# Shaping a nanobody against a Streptomyces ParB/Sulfiredoxin domain-containing protein

A binder must make up for the water it displaces, covering greasy surface while giving buried polar groups new partners. The site on this Streptomyces ParB/Sulfiredoxin domain-containing protein posed both demands, mixing prolines and aromatic rings with exposed backbone along a helix and a strand. All structures and binding effects described here were computed, not measured.

Target sequence: MFKYGDWLFDIDRAVHLLEERPRAVEQTPVANWAAAYRLSLLRPDYNGPSWYPIFGPDQSHFDAEHAMGTDLDQPVIIALLEFDSGPAHLLIDGVHRMYRAMSEGLPTLPAYVLTIAETDTIREH

Starting nanobody: DVQLVESGGGLVQAGGSLRLSCAASGFTFSKSYMYWGRQAPGKGREWVSGIYPDGSITAYASSVKGRFTISRDNAKNTLYLQMNNLKPEDTALYYCVKLGGDPDDDPPSGLIILYWGQGTQVTVSS

In silico complex, binder last:
């Protein structure tokens, strides 16, 4: 499960959906996601306030050493949300890969982007 | 306010070429990731090609790689797409997109807002 505010996303269901309905991979810029998710604050020597939007108050599920062992060729998963003001992307799987990519100075990662309808099917709200 | 105005679309025969332009204003163009998307009739939106703020890195969907070239002119705040060897399946509304999350401008929120132009129609006849 991936939590963002009051929303819960079923990542196992997203993975199964992507296996059943293959799609083209796109390239997503690492710097934008690093900024949006404040990934530089997850480094081991960081000693400031520990609250982040995507990990909640405990942050116990992030492991920087594990991140450095992830497979960067495996596409991340981006959800597509529709607001009155327009669409937005949300990175729902691959935060550890994005952290590694940022740490290694890579410019992009491969991504699968879900449609609005697909995002709705995996969201429990 | 972010404004993106596409131009250069039209009717072209298969095998032909078009060059699309996107005039950008209301943000620091040279610090923004930009991309082209398209939407064919009755289909969802498709990412076509993206470009780094300084133009040093480009990426393409497999369906257009080798035929399309993305570029930018940061002095003119303009994004380009050179489309060669056009095919009927390239028929779509093409729009340029500013990706949110600029390092200097956007607060961290976990969401990357997409800013879209109105699009320019490309029609490729067989």

Residues are numbered sequentially along each chain, without an antibody numbering scheme. At the start, the nanobody's CDR3 loop hydrogen-bonded to the backbone of the target's Ala36, Pro87 and His89. CDR1 lay against the target's Pro29, CDR2 against its Pro107, and the framework against its Glu26, Gln27 and Pro87. Each variant was made from the best design so far, the current lead, and compared with it.

1. Lysine in place of Ile57, in CDR2, ranked far worse. Both side chains rested against the target's Pro107, so the contacts did not explain the drop. The starting design remained the current lead.

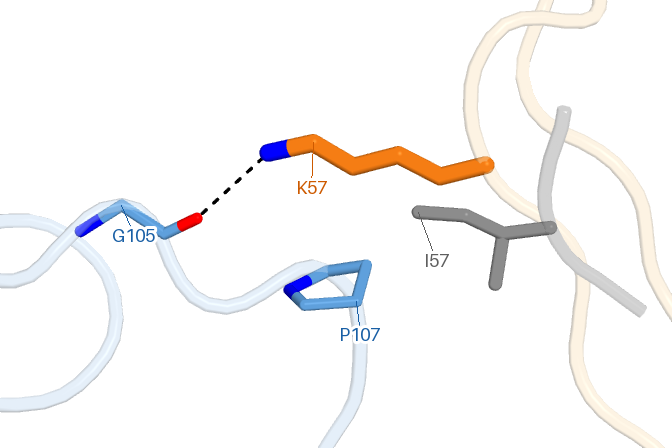
Lysine (orange) in place of Ile57 (gray), with the target's Gly105 and Pro107 in blue. Only one of the repeated predictions is pictured each time, with dashes for its possible hydrogen bonds; only those that persist from model to model count as bonds in the text.

2. Isoleucine in place of Leu99, in CDR3, left predicted affinity about the same. Like leucine, it lay against the target's Pro29 and Asn32. Moving the branch point of this hydrocarbon side chain apparently mattered little, and leucine stayed.

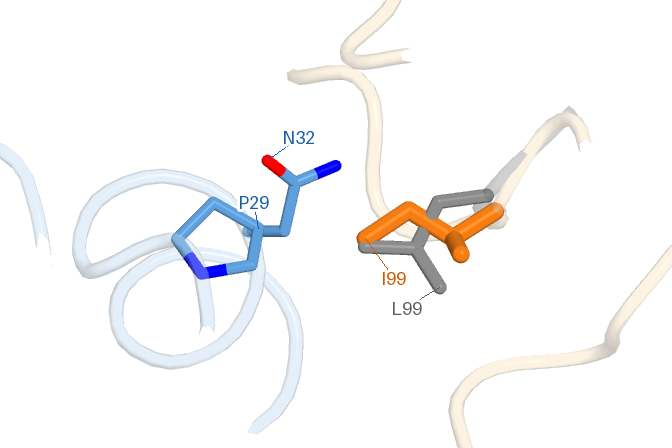
Isoleucine in place of Leu99, beside the target's Pro29 and Asn32.

3. Threonine in place of Ile57 was predicted to improve binding. The smaller, more polar residue kept the contact with the target's Pro107. Nearby, the binder's Tyr52 gained packing and a backbone hydrogen bond at the target's Ala31, while its Gly110 lost a bond to the target's Tyr37. The benefit may have come indirectly, through better seating of CDR2. This variant became the current lead.

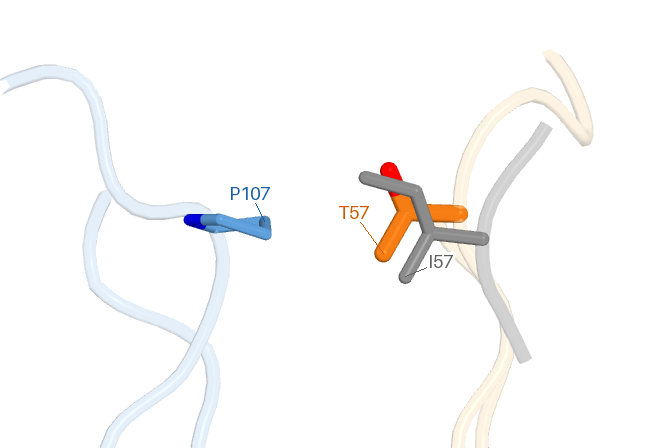
Threonine in place of Ile57, beside the target's Pro107.

4. With tryptophan in place of Gly110, in CDR3, predicted affinity was far lower. Glycine had made a backbone-to-backbone hydrogen bond with the target's Ala36, but the variant could not be placed reliably on the target. A large, rigid ring system may have been hard to fit so near the helix. Glycine was retained.

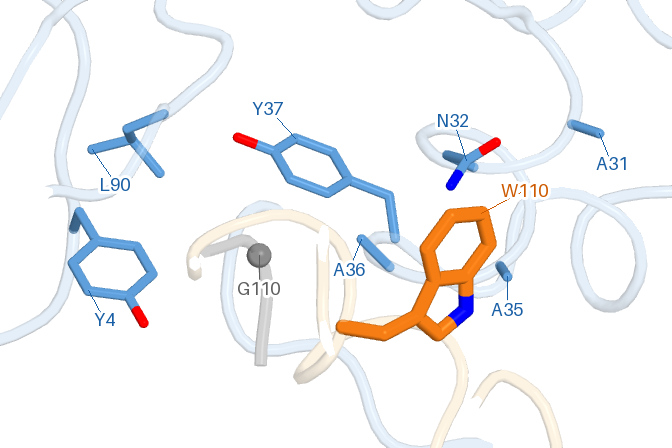
Tryptophan in place of Gly110, laid onto the earlier design's pose near the target's Tyr4, Ala36, Tyr37 and Leu90.

5. Leucine in place of Gly101 and valine in place of Ile112, both in CDR3, together ranked far worse. Gly101 had hydrogen-bonded through its backbone to the target's Asn32. Ile112 had covered the target's Asn32, Trp33 and Ala36 and paired with the backbone of its His89. No dependable binding arrangement emerged, so the damage could not be traced to either mutation, and both were dropped.

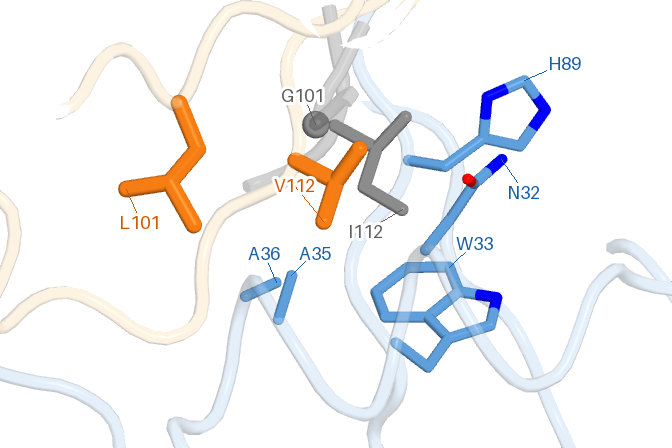
Valine in place of Ile112 and leucine in place of Gly101, near the target's Asn32, Trp33, Ala36 and His89.

6. Tyrosine in place of Leu99 gave higher predicted affinity. It preserved the packing against the target's Pro29 and Asn32 and also reached its His89, touching it and forming a hydrogen bond. The binder's Pro108 also picked up contact with the target's Ala36. Tyrosine offers a flat ring with a polar tip, which plausibly suited a patch that was part hydrocarbon and part polar. The mutation was carried forward.

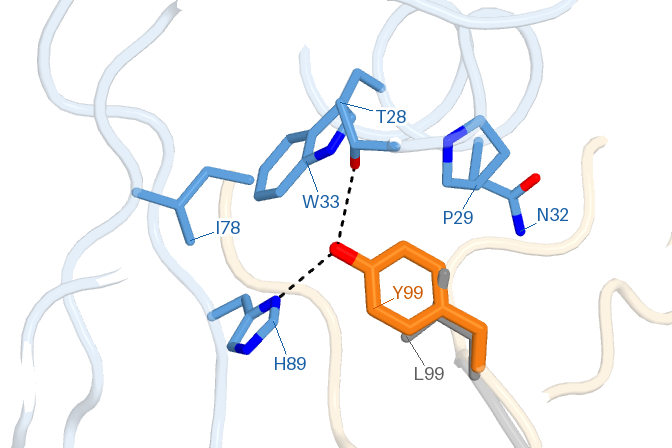
Tyrosine in place of Leu99, among the target's Pro29, Asn32, Trp33 and His89.

7. Lysine in place of Gly101, combined with tyrosine in place of Ser109 in the same loop, ranked better. Tyr109 kept serine's backbone hydrogen bond to the target's Tyr4 and added packing against its Tyr37, Arg38, Pro53 and Ile54. Gly101 had only grazed the target by this stage, and lysine made no lasting contact. A backbone bond to the target's Asn32 shifted from the binder's Gly100 to its Tyr99, and the binder's Pro108 lost its packing. The newly covered surface made Tyr109 the likelier contributor, although the mutations were not tested separately. Both entered the current lead.

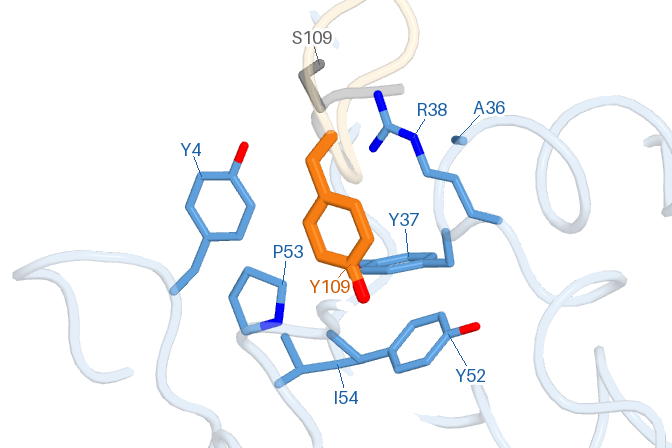
Tyrosine in place of Ser109, with the target's Tyr4, Tyr37, Arg38, Pro53 and Ile54.

8. Glutamine in place of Tyr52, in CDR2, made little difference to the ranking. Tyrosine had packed against the target's Pro29, Ala31 and Pro107 and hydrogen-bonded to the backbone of Val30, Ala31 and Pro107. Glutamine kept only the bond to Pro107. That so much could go at so little predicted cost showed that contacts differ in worth. Tyrosine stayed.

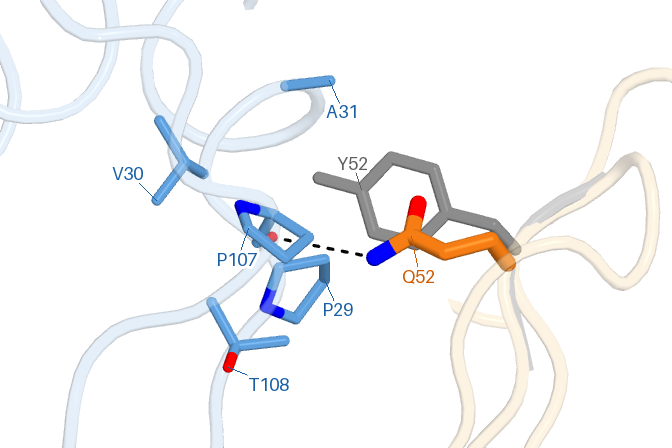
Glutamine in place of Tyr52, near the target's Pro29, Val30, Ala31 and Pro107.

9. Predicted affinity was essentially unchanged by phenylalanine in place of Tyr109. The ring covered the same target residues, plus the target's own Tyr52, and the backbone bond to its Tyr4 persisted. The hydroxyl therefore seemed dispensable here. The current lead kept tyrosine.

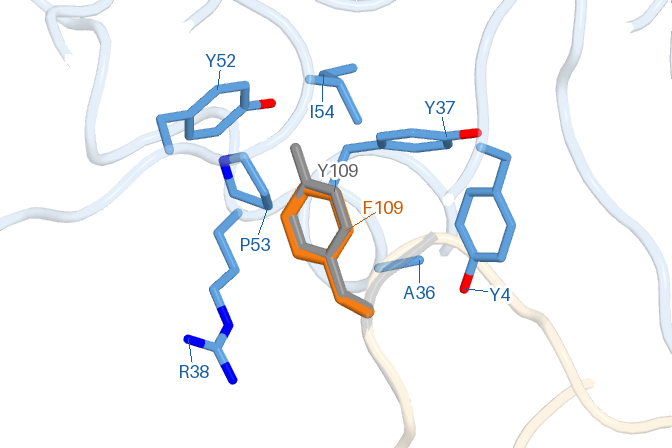
Phenylalanine in place of Tyr109, with the target's Tyr37, Arg38, Tyr52, Pro53 and Ile54.

10. Histidine in place of Tyr99, along with methionine in place of Ile112, was predicted to impair binding. Histidine still hydrogen-bonded to the target's His89 and added a bond to Asn32, but traded packing on those residues for packing on Trp33. Methionine kept isoleucine's contacts and also touched His89. The binder's Tyr52 lost its bond to the target's Val30. A smaller ring or a more flexible chain could each have cost something, and neither mutation was kept.

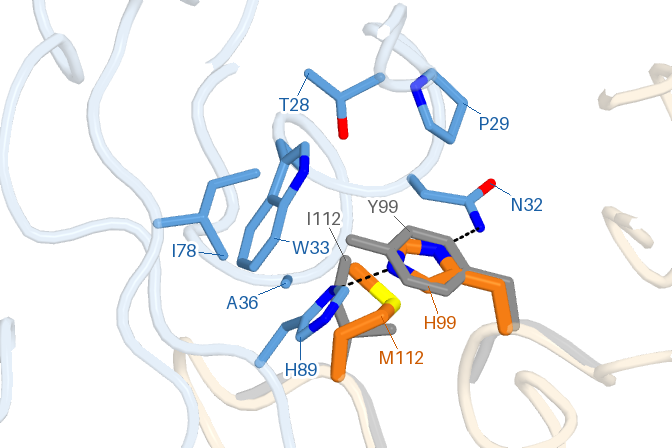
Histidine in place of Tyr99 and methionine in place of Ile112, around the target's Pro29, Asn32, Trp33 and His89.

11. A variant with leucine in place of Tyr33, in CDR1, and tyrosine in place of Leu114, in CDR3, ranked far worse. Leu33 failed to hold tyrosine's contact with the target's Pro29. Tyr114 kept leucine's interactions, adding contact with the target's Ala88 and a hydrogen bond to its His89. Meanwhile the binder's Trp47 came away from the target's Gln27, and its Tyr52 from Pro29 and Val30. The losses clustered around position 33, suggesting but not proving that the trouble lay there. The pair was discarded.

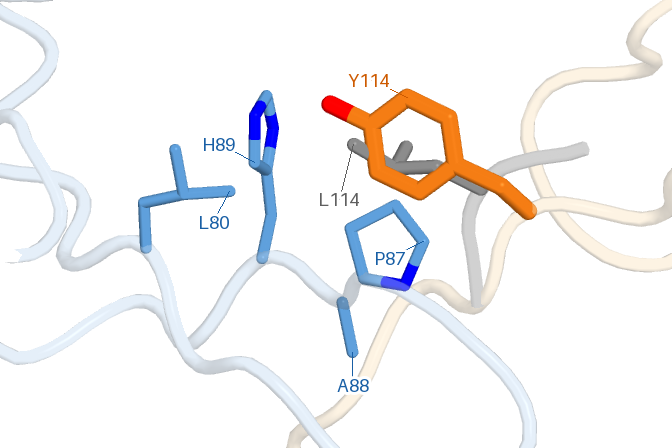
Tyrosine in place of Leu114, beside the target's Pro87, Ala88 and His89.

12. Arginine in place of Thr57 ranked about level with the current lead, which kept threonine. Contact with the target's Pro107 survived, though the binder's Tyr52 lost its bond to the target's Val30. Arginine is long and positively charged, so neither property alone could account for lysine's poor showing in the starting design.

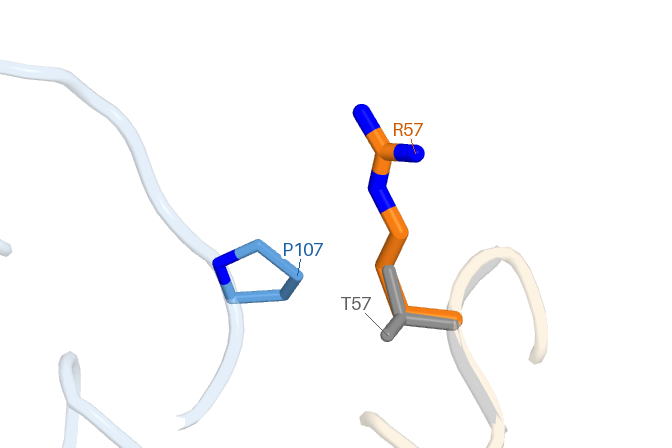
Arginine in place of Thr57, beside the target's Pro107.

13. Predicted affinity was lower with phenylalanine in place of Tyr52 and serine in place of Tyr109. Phe52 lay against the target's Pro29, Pro107 and Thr108 but made none of tyrosine's hydrogen bonds. Ser109 kept the backbone bond to the target's Tyr4 and gave up the ring's packing, although the binder's Pro108 regained the target's Arg38. Since glutamine had been tolerated at 52, the missing ring at 109 was a reasonable suspect, though not an isolated one. Both tyrosines stayed.

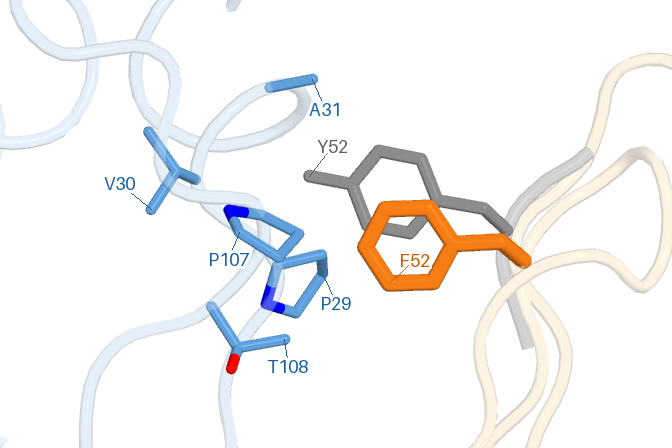
Phenylalanine in place of Tyr52, near the target's Pro29, Ala31, Pro107 and Thr108.

14. Lysine in place of Tyr33 was predicted to impair binding severely. It still touched the target's Pro29, and CDR3 even gained contacts with the target's Ala35, Ala36 and Ala88. However, the binder's Trp47 again lost the target's Gln27, and its Tyr52 lost the bonds to Val30 and Ala31. This single mutation suggested that the ring at 33 helped seat its neighbours, a job a flexible, charged chain did poorly. It was not adopted.

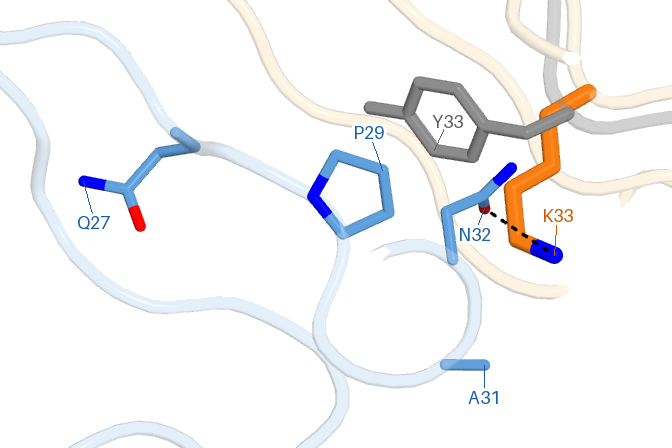
Lysine in place of Tyr33, near the target's Gln27, Pro29, Ala31 and Asn32.

15. Tryptophan in place of Tyr99, paired with serine in place of Tyr109, ranked far worse. Trp99 kept a hydrogen bond to the target's His89 and reached Trp33, but lost the packing on His89 and the backbone bond to Asn32. Ser109 again left its patch without a ring. The drop exceeded that of the other serine variant, hinting that tryptophan fitted poorly, but neither effect was seen alone. The current lead was unchanged.

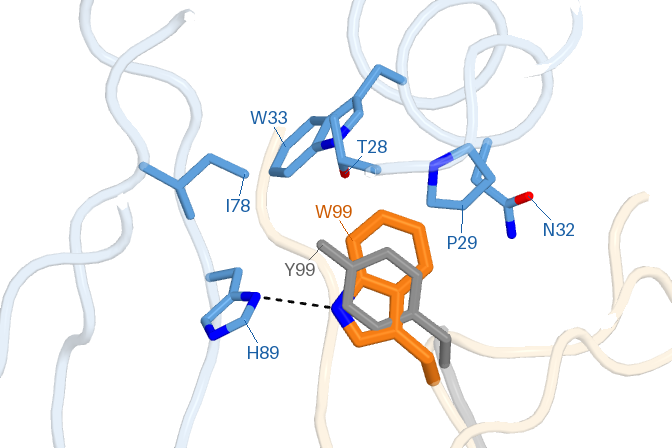
Tryptophan in place of Tyr99, among the target's Pro29, Asn32, Trp33 and His89.

16. Methionine in place of Gly110 had no clear effect on predicted affinity. It preserved the backbone bond to the target's Ala36 and reached its Phe2, Tyr4, Tyr37, Ile54 and Leu90. The binder's Tyr109 exchanged its bond to the target's Tyr4 for one to the backbone of Ile54. There was apparently room for a flexible side chain where tryptophan had fared badly, though filling it brought no evident reward. Glycine stayed.

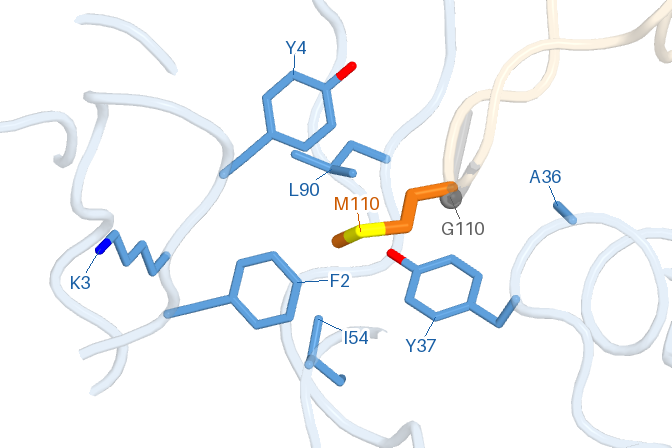
Methionine in place of Gly110, among the target's Phe2, Tyr4, Tyr37, Ile54 and Leu90.

17. Histidine in place of Tyr33, together with serine in place of Gly110, gave far lower predicted affinity. Tyr33 had rested on the target's Pro29 and Gly110 had bonded to its Ala36, but the variant's position on the target was too uncertain to interpret. Methionine's acceptance at 110 and the earlier losses at 33 pointed toward histidine, without clearing serine. Neither was carried forward.

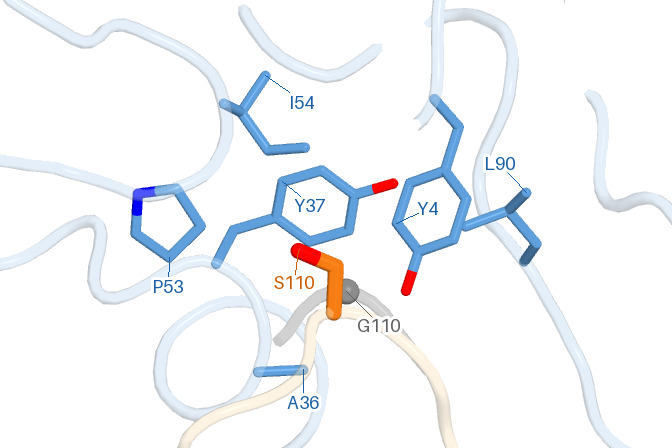
Serine in place of Gly110, near the target's Tyr4, Ala36, Tyr37 and Leu90.

The best design overall was variant 7, carrying Thr57, Tyr99, Lys101 and Tyr109. It ranked far better than the start, and its interface was predicted with confidence.

Final nanobody: DVQLVESGGGLVQAGGSLRLSCAASGFTFSKSYMYWGRQAPGKGREWVSGIYPDGSTTAYASSVKGRFTISRDNAKNTLYLQMNNLKPEDTALYYCVKYGKDPDDDPPYGLIILYWGQGTQVTVSS

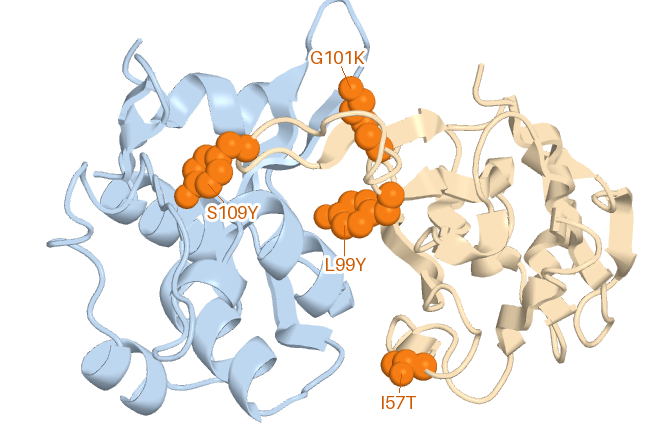
The whole final complex, with the target pale blue, the binder pale orange and the side chains that differ from the start as orange spheres.

Against this target, the predictions favored a CDR3 that combined backbone pairing with well-placed rings. The binder's Gly110, Ile112 and Leu114 bonded to the backbone of the target's Ala36, His89 and Pro87, while its Leu111 covered the target's Tyr4, Phe83 and Leu90. Tyrosine was preferred at binder position 99, spanning the target's Pro29, Asn32 and His89. At 109, either tyrosine or phenylalanine suited the patch formed by the target's Tyr37, Arg38, Pro53 and Ile54. The predictions also favored keeping the binder's Tyr33 against the target's Pro29, since every variant lacking it ranked far worse.

CDR2 allowed more choice, with tyrosine or glutamine at 52 and threonine or arginine at 57. The predictions argued against lysine at 33 or 57 and tryptophan at 110. Less firmly, because they were tested only in pairs, they discouraged serine at 109, histidine or tryptophan at 99, and replacing Ile112. Extra contacts alone did not guarantee higher predicted affinity.